# Design review: a minibinder against a four helix bundle protein

The target was a four helix bundle protein from the Microgenomates group, possibly one domain of a larger protein. Its binding site combined the last helix and the loop after it with a short stretch near the N-terminus.

Target sequence: MVKDFTDLLVWQKAHSMVVMIYQLVSNFPKFEQYGLSDQMRRSAVSVTSNIAEGFGRQTAKEKGQYYYLAKGSLTELRNQLYVARDVGYVTLTEVNKILIIMEEVYKMLFGLIKTTKLSIPTS

Starting binder, 68 residues: MTKDEVVHAIAFAIIFKHAAKMTEDQIDEFMDGVKAVANRLRNGEITLDEFKRIIAQKEKELYELLNQ

Co-folded model of the target and the binder:
């Protein structure tokens, strides 16, 4: 039985991605310390934070809201990853490796959101 | 647990296990199938045990498709 958000495969995959983002941005120019580097760390942690929050919520509607927020944060991170690529901070190989994990997390969040809609929603 | 809670828990467990290997279209198709069977349960057309058996067979077929 799943007893904690750390048992969720979606969280484990997203957490792995967060670690990769932290390592990736450590190589950015120092002037990005409070810019793109900071923004990408925040977006990445927001993905796992919202997954954990959704796990802890009681109703399917509330769970879905947090899983949807996690999906939004993942989209924000993907945008920032393209920025990092196109300004020359990261290689295409590094970007593609992270994109693969992001797609897996996307699919899991998409499916989890769908499960929250099997019941007739209440407020 | 209510019938809706059981349906949600079963669907959640299957999605938790398989979604990373599925396309969005495959997830939608699977979930539409689950919803249809869940409606039969809610309407009293099948029992909870029958719901569980039908969904277990759907999961088995999904697993086989994903591991071709």
């Amino acid at each position: 039985m799943v007893k904690d958000f750390t048992d969720l495969l979606v969280w484990q995959k997203a957490h792995s991605m967060v670690v990769m983002i932290y390592q990736l941005v450590s190589n950015f120019p120092k002037f990005e310390q409070y810019g793109l580097s900071d923004q990408m760390r925040r977006s990445a942690v927001s993905v796992t934070s919202n997954i954990a929050e959704g796990f802890g919520r009681q109703t399917a509607k509330e769970k879905g809201q947090y899983y949807y927020l996690a999906k939004g944060s993942l989209t924000e991170l993907r945008n920032q990853l393209y920025v990092a690529r196109d300004v020359g901070y990261v290689t295409l190989t590094e970007v593609n490796k992270i994109l693969i994990i992001m797609e897996e997390v996307y699919k899991m969040l998409f499916g989890l959101i769908k499960t929250t809609k099997l019941s007739i929603p209440t407020s | 647990m209510t019938k809706d809670e059981v349906v949600h828990a079963i669907a959640f467990a299957i999605i938790f296990k398989h979604a990373a290997k599925m396309t969005e279209d495959q997830i939608d198709e699977f979930m539409d199938g689950v919803k249809a069977v869940a409606n039969r349960l809610r309407n009293g057309e099948i029992t909870l045990d029958e719901f569980k058996r039908i969904i277990a067979q759907k999961e088995k077929e999904l697993y086989e498709l994903l591991n071709q």

In the starting design, binder helix 1 laid F12, I15 and F16 across a largely nonpolar target patch that included L8, L9, G111 and L112. Binder helix 2 followed the target from K107 to L118, with binder D28 forming a salt bridge to target K114.

Nothing was tested in the laboratory; all structures and effects on binding were computed. Each variant was made from the best design so far, the incumbent, and compared with it. Mutated positions always refer to the binder.

## Helix 1 and the centre of the site

The binder with F to R at position 12 and I to R at position 15 was expected to bind less avidly than the starting design, which remained the incumbent. Binder F12 had rested on target L8 and L112, and binder I15 on target G111, L112 and T115. The variant could not be placed reliably. Burying charges in this patch was a likely cost, though neither arginine was tried alone.

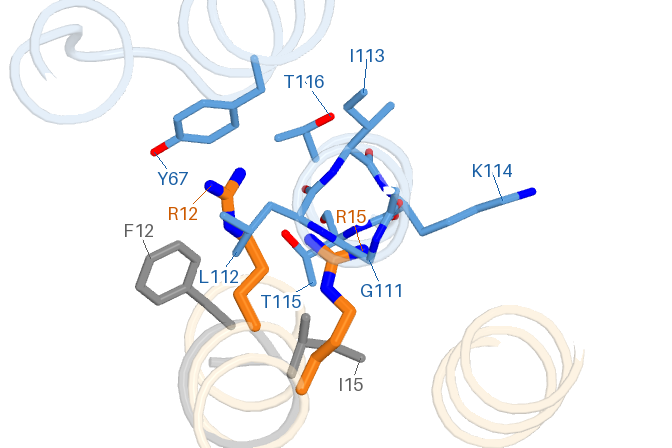
F to R at position 12 and I to R at position 15, overlaid on the earlier pose near target G111, L112 and T115, with old side chains gray, new ones orange and target residues blue. In every panel, a dashed line is a polar contact in that particular model; a bond that most other predictions lack is treated as absent in the text.

Changing F to Y at position 16 together with V to W at position 34 was predicted to hurt binding. Binder F16 had lain against target D7, L8 and L9, and binder V34 against target L118. With no dependable model of the new complex, either the added hydroxyl or the much larger tryptophan could have been responsible.

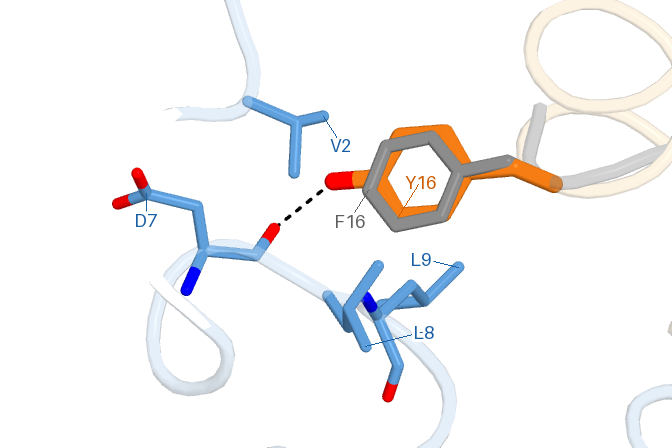
F to Y at position 16, beside target V2, D7, L8 and L9.

Introducing F to M at position 12 greatly increased predicted affinity, and this variant became the incumbent. Methionine kept the contacts with target L8 and L112. Nearby, binder F16 gained target V10, M108 and L112, although binder I15 lost target T115. A flexible nonpolar chain probably filled the space better than the rigid ring and let its neighbour settle further into the site.

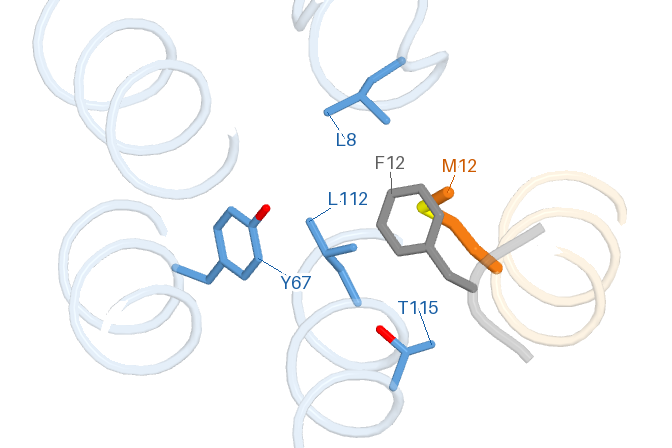
F to M at position 12, with target L8, Y67, L112 and T115.

Next came A to Q at position 19. Relative to the incumbent, modelled affinity was sharply lowered. The alanine had sat against target K107 and M108, whereas the glutamine variant had no trustworthy bound arrangement. This suggested room for little more than a methyl group.

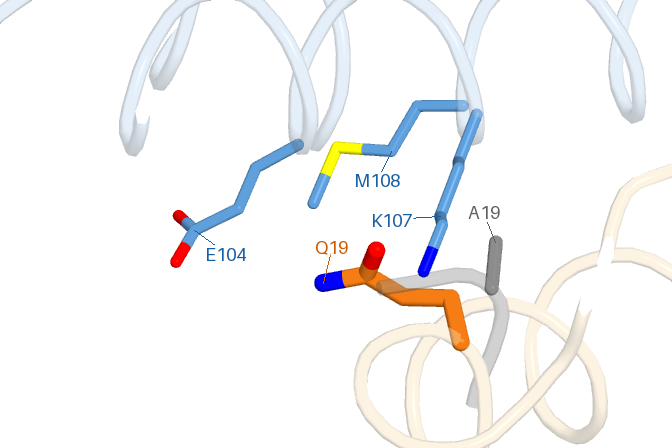
A to Q at position 19, with target E104, K107 and M108.

## The flanks of the site and the binder's loop

The binder with A to Y at position 38 was expected to bind about as avidly as the incumbent, and was not kept. Tyrosine reached target L118 where alanine had made no consistent contact, but binder R42 lost its hydrogen bond to that leucine's backbone. The gain and loss may have cancelled.

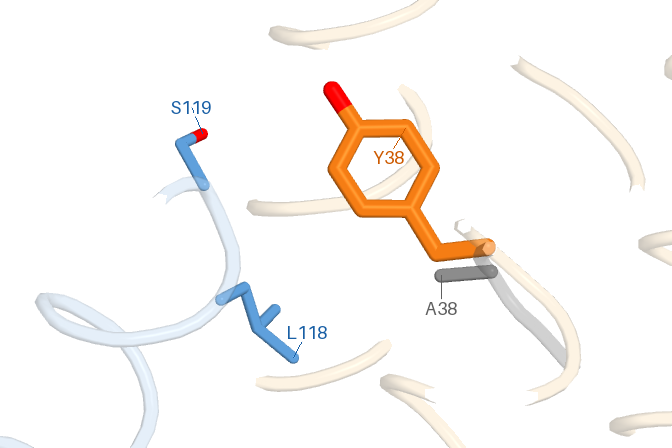
A to Y at position 38, near target L118 and S119.

The double mutation of M to E at position 12 and K to E at position 35 hurt computed binding. Binder E12 kept target L112 but lost L8, while position 35 touched target L118 as before. Binder F16 also parted from target L9 and M108. A carboxylate among leucines seemed the likelier problem, but the charge reversal at position 35 could not be excluded.

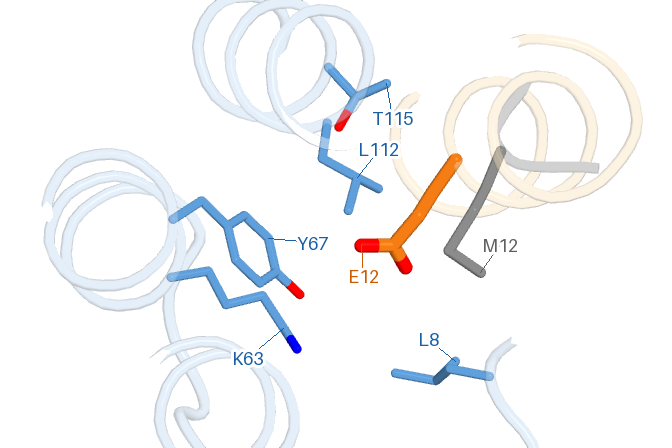
M to E at position 12, with target L8, K63, Y67 and L112.

Introducing D to S at position 4 left predicted affinity essentially unchanged, and the incumbent stayed. Serine met target I120, where aspartate had lacked a regular partner, while the hydrogen bond from binder R42 to the target L118 backbone disappeared. This exchange at the rim apparently offered no net benefit.

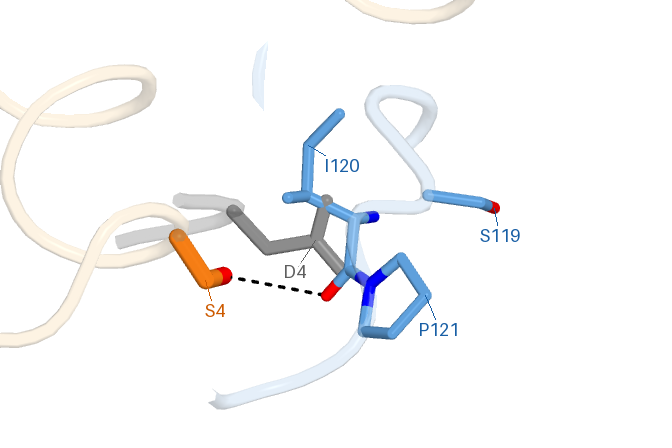
D to S at position 4, near target S119, I120 and P121.

Another variant carried A to R at position 20. Its modelled affinity fell below the incumbent's. Arginine retained alanine's contact with target E104 and added a salt bridge to it, but also approached the like-charged target K13. Binder M12, I15 and F16 lost target L8, G111 and L112, respectively. Repulsion and disturbed central packing probably outweighed the new ion pair.

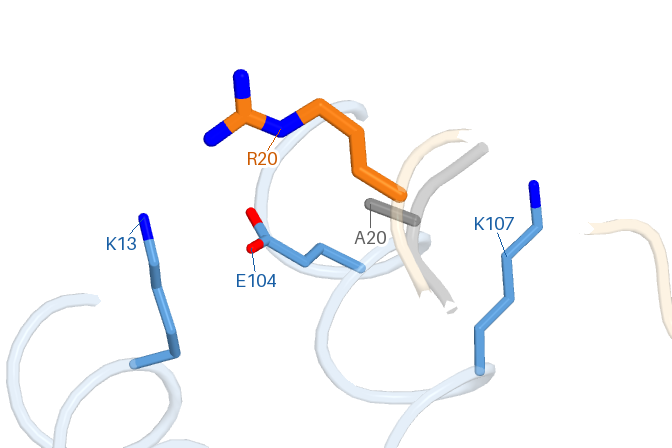
A to R at position 20, with target K13, E104 and K107.

The binder with M to E at position 22 was expected to bind far less avidly than the incumbent. This loop residue kept its backbone hydrogen bond to target K107, and only the contact between binder A19 and that lysine was lost. The contacts did not explain so large an effect; methionine may have helped support the turn between the binder's helices.

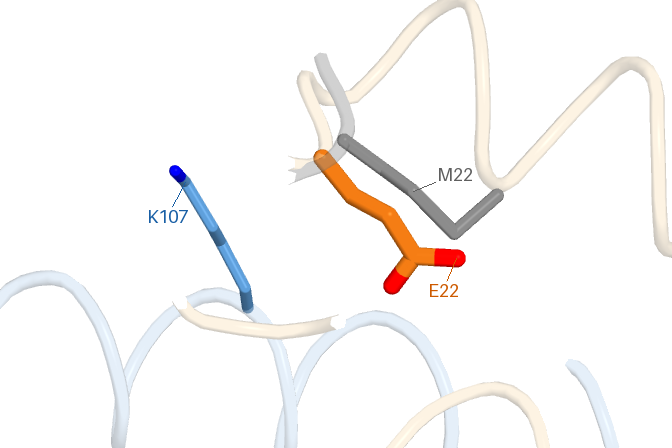
M to E at position 22, beside target K107.

Changing A to D at position 20 along with V to L at position 34 was predicted to hurt binding. Alanine had nestled against target E104, and aspartate put a negative charge beside that acid. Binder L34 touched target L118 just as valine had. Charge repulsion was the more evident explanation, although the mutations were not separated.

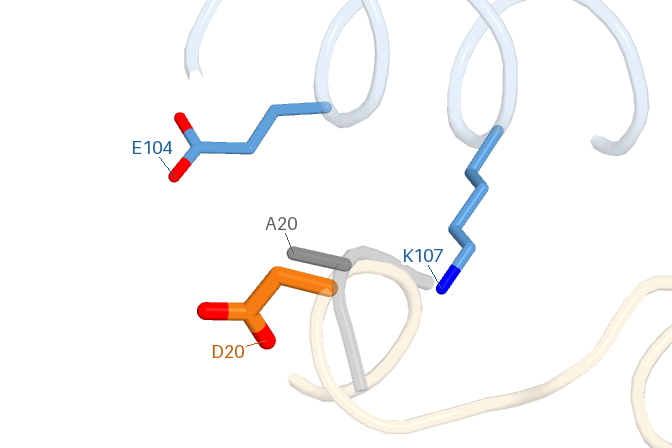
A to D at position 20, with target E104 and K107.

Introducing N to Y at position 43 made no appreciable difference to computed affinity, and the mutation was dropped. Neither residue engaged the target consistently from this end of helix 2, so the aromatic ring apparently had nothing to bury itself against.

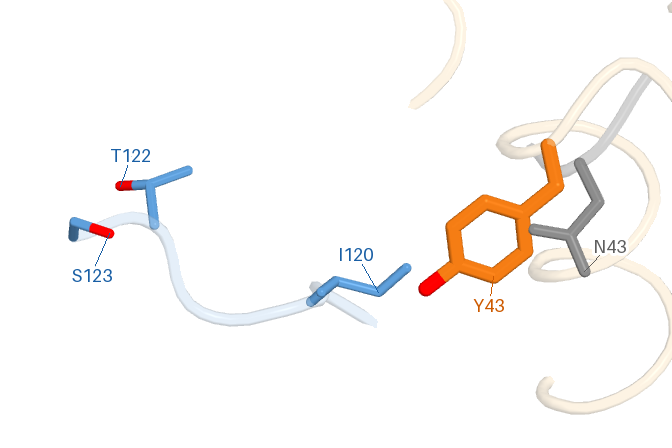
N to Y at position 43, with target I120, T122 and S123.

## Both binder helices along the target's last helix

Next was M to V at position 31. Predicted affinity was neither clearly raised nor lowered, so methionine stayed. The shorter valine, in the middle of helix 2, preserved contact with target K114 and L118 but no longer reached T115. That contact appeared dispensable while the side chain remained nonpolar.

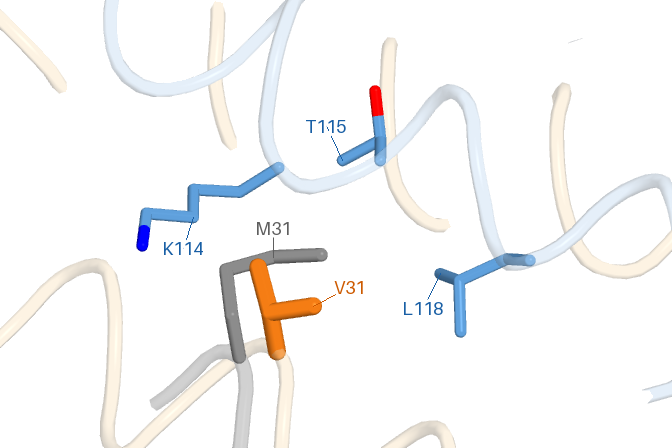
M to V at position 31, with target K114, T115 and L118.

The binder with D to E at position 4 and I to E at position 27 was expected to bind much less avidly than the incumbent. Binder D4 had made no lasting contact, whereas binder I27 had leaned on target K107 and F110. The variant's placement was too uncertain to interpret. Replacing nonpolar packing with a charge at position 27 was the more plausible cause, though it was not isolated.

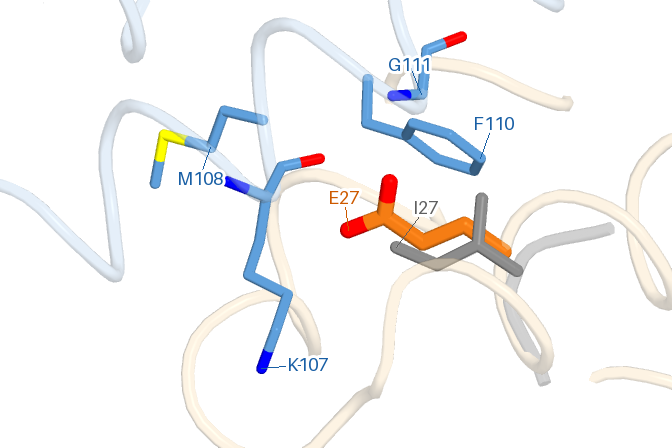
I to E at position 27, overlaid on the earlier pose near target K107, M108, F110 and G111.

Combining I to L at position 15 with F to Y at position 16 badly hurt modelled binding. Leucine still met target G111. Tyrosine touched target L8 and L9 but gave up phenylalanine's contacts with V10, M108 and L112, and binder M12 lost target L8. The hydroxyl may have been hard to accommodate in the ring's former place. Both variants containing binder Y16 fared worse, but each carried another mutation.

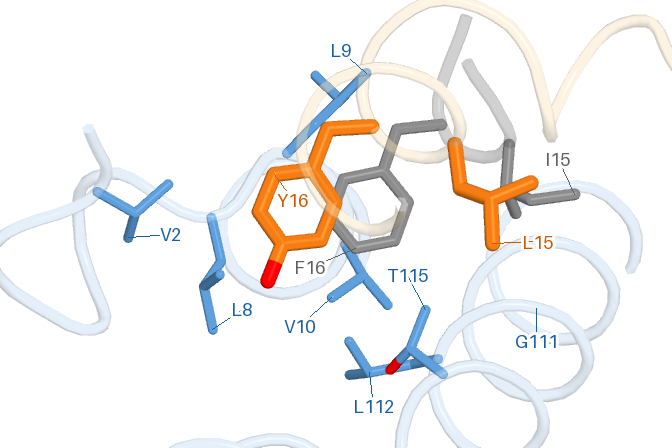
I to L at position 15 and F to Y at position 16, with target L8, L9, V10, G111 and L112.

Introducing M to E at position 31 decreased predicted affinity. Glutamate stayed against target K114 and T115 and gained a hydrogen bond to the threonine, but lost target L118. Since valine had kept that contact and been tolerated, nonpolar cover for the leucine seemed worth more than the added polar bond.

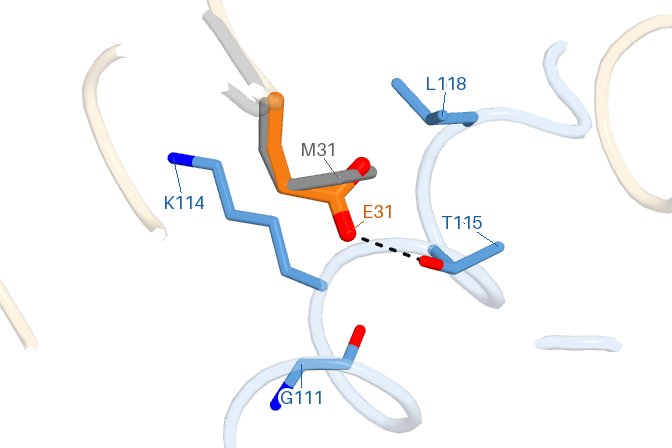
M to E at position 31, with target G111, K114, T115 and L118.

## The target-facing side of helix 1

One variant paired H to Q at position 8 with D to N at position 28. Its computed affinity was raised, and it became the incumbent. Histidine had only grazed target T115 and L118, and glutamine similarly brushed target T115, T116 and S119. On helix 2, asparagine remained against target F110 and replaced the salt bridge to target K114 with a hydrogen bond. Binder M1 and D4 gained contacts with target M1 and S119, respectively. These modest shifts did not show which mutation mattered.

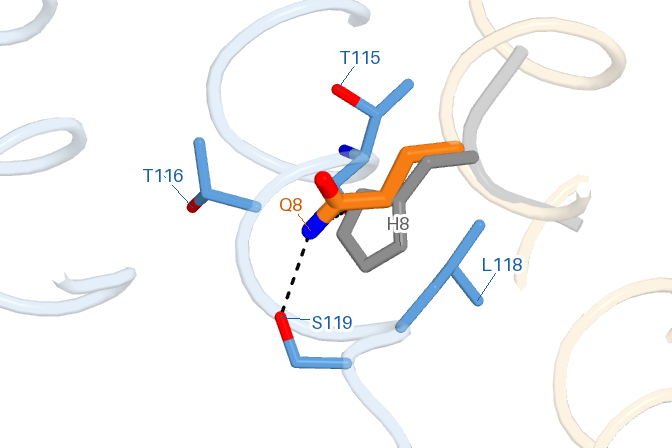
H to Q at position 8, with target T115, T116, L118 and S119.

The binder with M to G at position 12 was expected to bind far less avidly than the new incumbent. Glycine lost target L8 and L112 and only skimmed T115, while binder F16 lost target L9 and M108. Removing the side chain probably left a cavity, and glycine may also have loosened the helix.

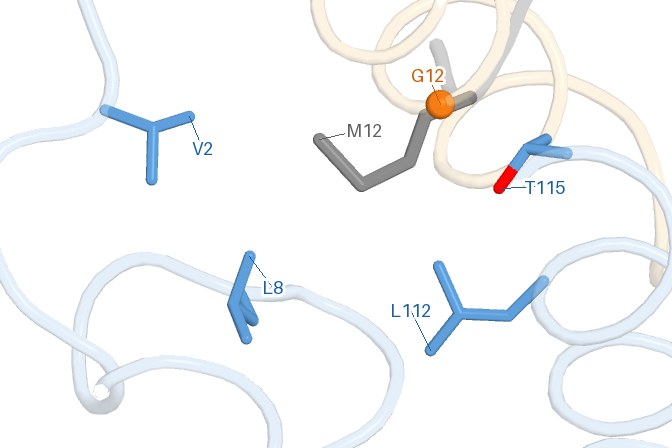
M to G at position 12, with target V2, L8, L112 and T115.

The change of F to D at position 16 greatly helped predicted binding and was carried forward. The ring had contacted target L9, V10, M108 and L112. Aspartate instead lay against target L8 and L9 and hydrogen bonded to the backbone of L9 and V10. Those residues began a target helix, where free backbone NH groups suit a carboxylate, so the aspartate probably acted as a helix cap. Binder Q8 also gained a hydrogen bond to target T115, and binder A11 and I15 picked up target T115 and L112, respectively.

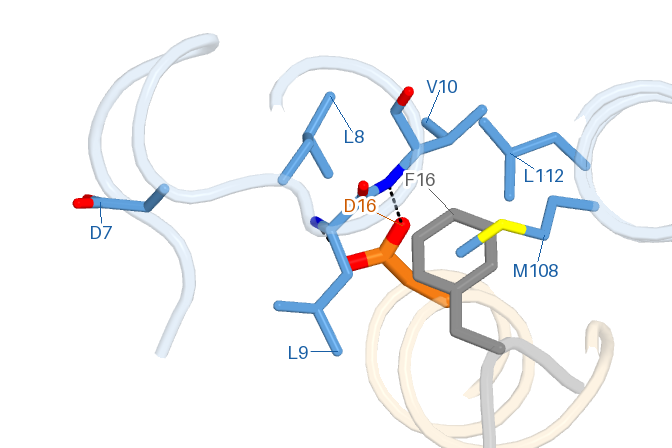
F to D at position 16, with target L8, L9, V10, M108 and L112.

Introducing Q to K at position 8 and M to F at position 22 sharply decreased modelled affinity, so neither was kept. Lysine traded the hydrogen bond to target T115 for contact with target L118. Phenylalanine made only glancing contact with target K107, and the backbone hydrogen bonds to that residue from binder positions 20 and 22 vanished. Binder A19 also lost target M108, and binder E24 its hydrogen bond to target Y106. Both ends of the interface were disturbed, so either mutation could have contributed.

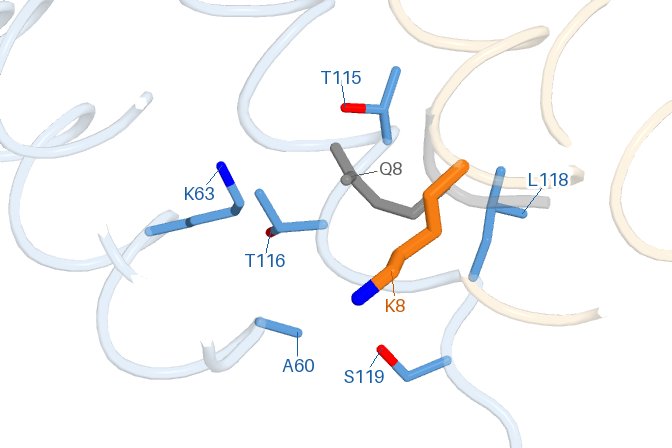
Q to K at position 8, with target K63, T115, T116 and L118.

## The whole interface

The best design carried H to Q at position 8, F to M at position 12, F to D at position 16 and D to N at position 28. It was predicted to bind far better than the start, and its interface was modelled with confidence.

Final binder sequence: MTKDEVVQAIAMAIIDKHAAKMTEDQINEFMDGVKAVANRLRNGEITLDEFKRIIAQKEKELYELLNQ

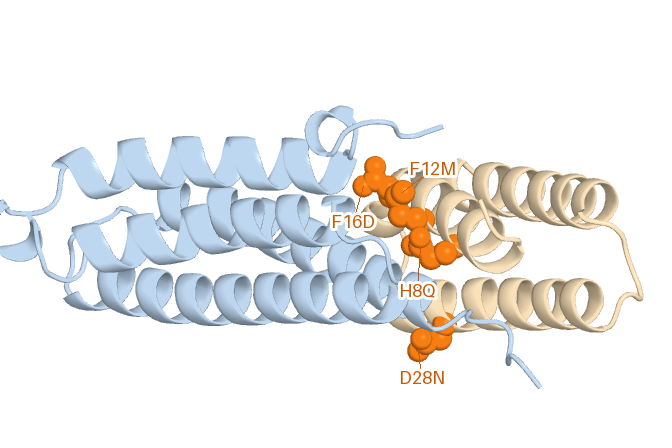
The final complex, with the target pale blue, the binder pale orange and side chains that differ from the start as orange spheres.

The predictions favored a nonpolar centre with precisely placed polar groups beside it. The clearest preferences were a flexible methionine at binder position 12, against target L8 and L112, and an aspartate at position 16, bonded to the backbone of target L9 and V10. Glutamine at position 8 and asparagine at position 28 were favored as a pair, and ended up hydrogen bonded to target T115 and K114. Alanine suited positions 19 and 20, methionine suited loop position 22, and either methionine or valine at position 31 covered target L118. The isoleucines at positions 15 and 27 looked worth keeping, though only double mutations probed them.

The predictions disfavored charges on the nonpolar contacts, glycine at position 12, glutamine at position 19 and replacement of the loop methionine. Variants with either charge at position 20 also fared worse. Single mutations at rim positions 4, 38 and 43 offered no computed gain, and a new salt bridge or hydrogen bond at position 20 or 31 did not appear to repay the packing lost with it.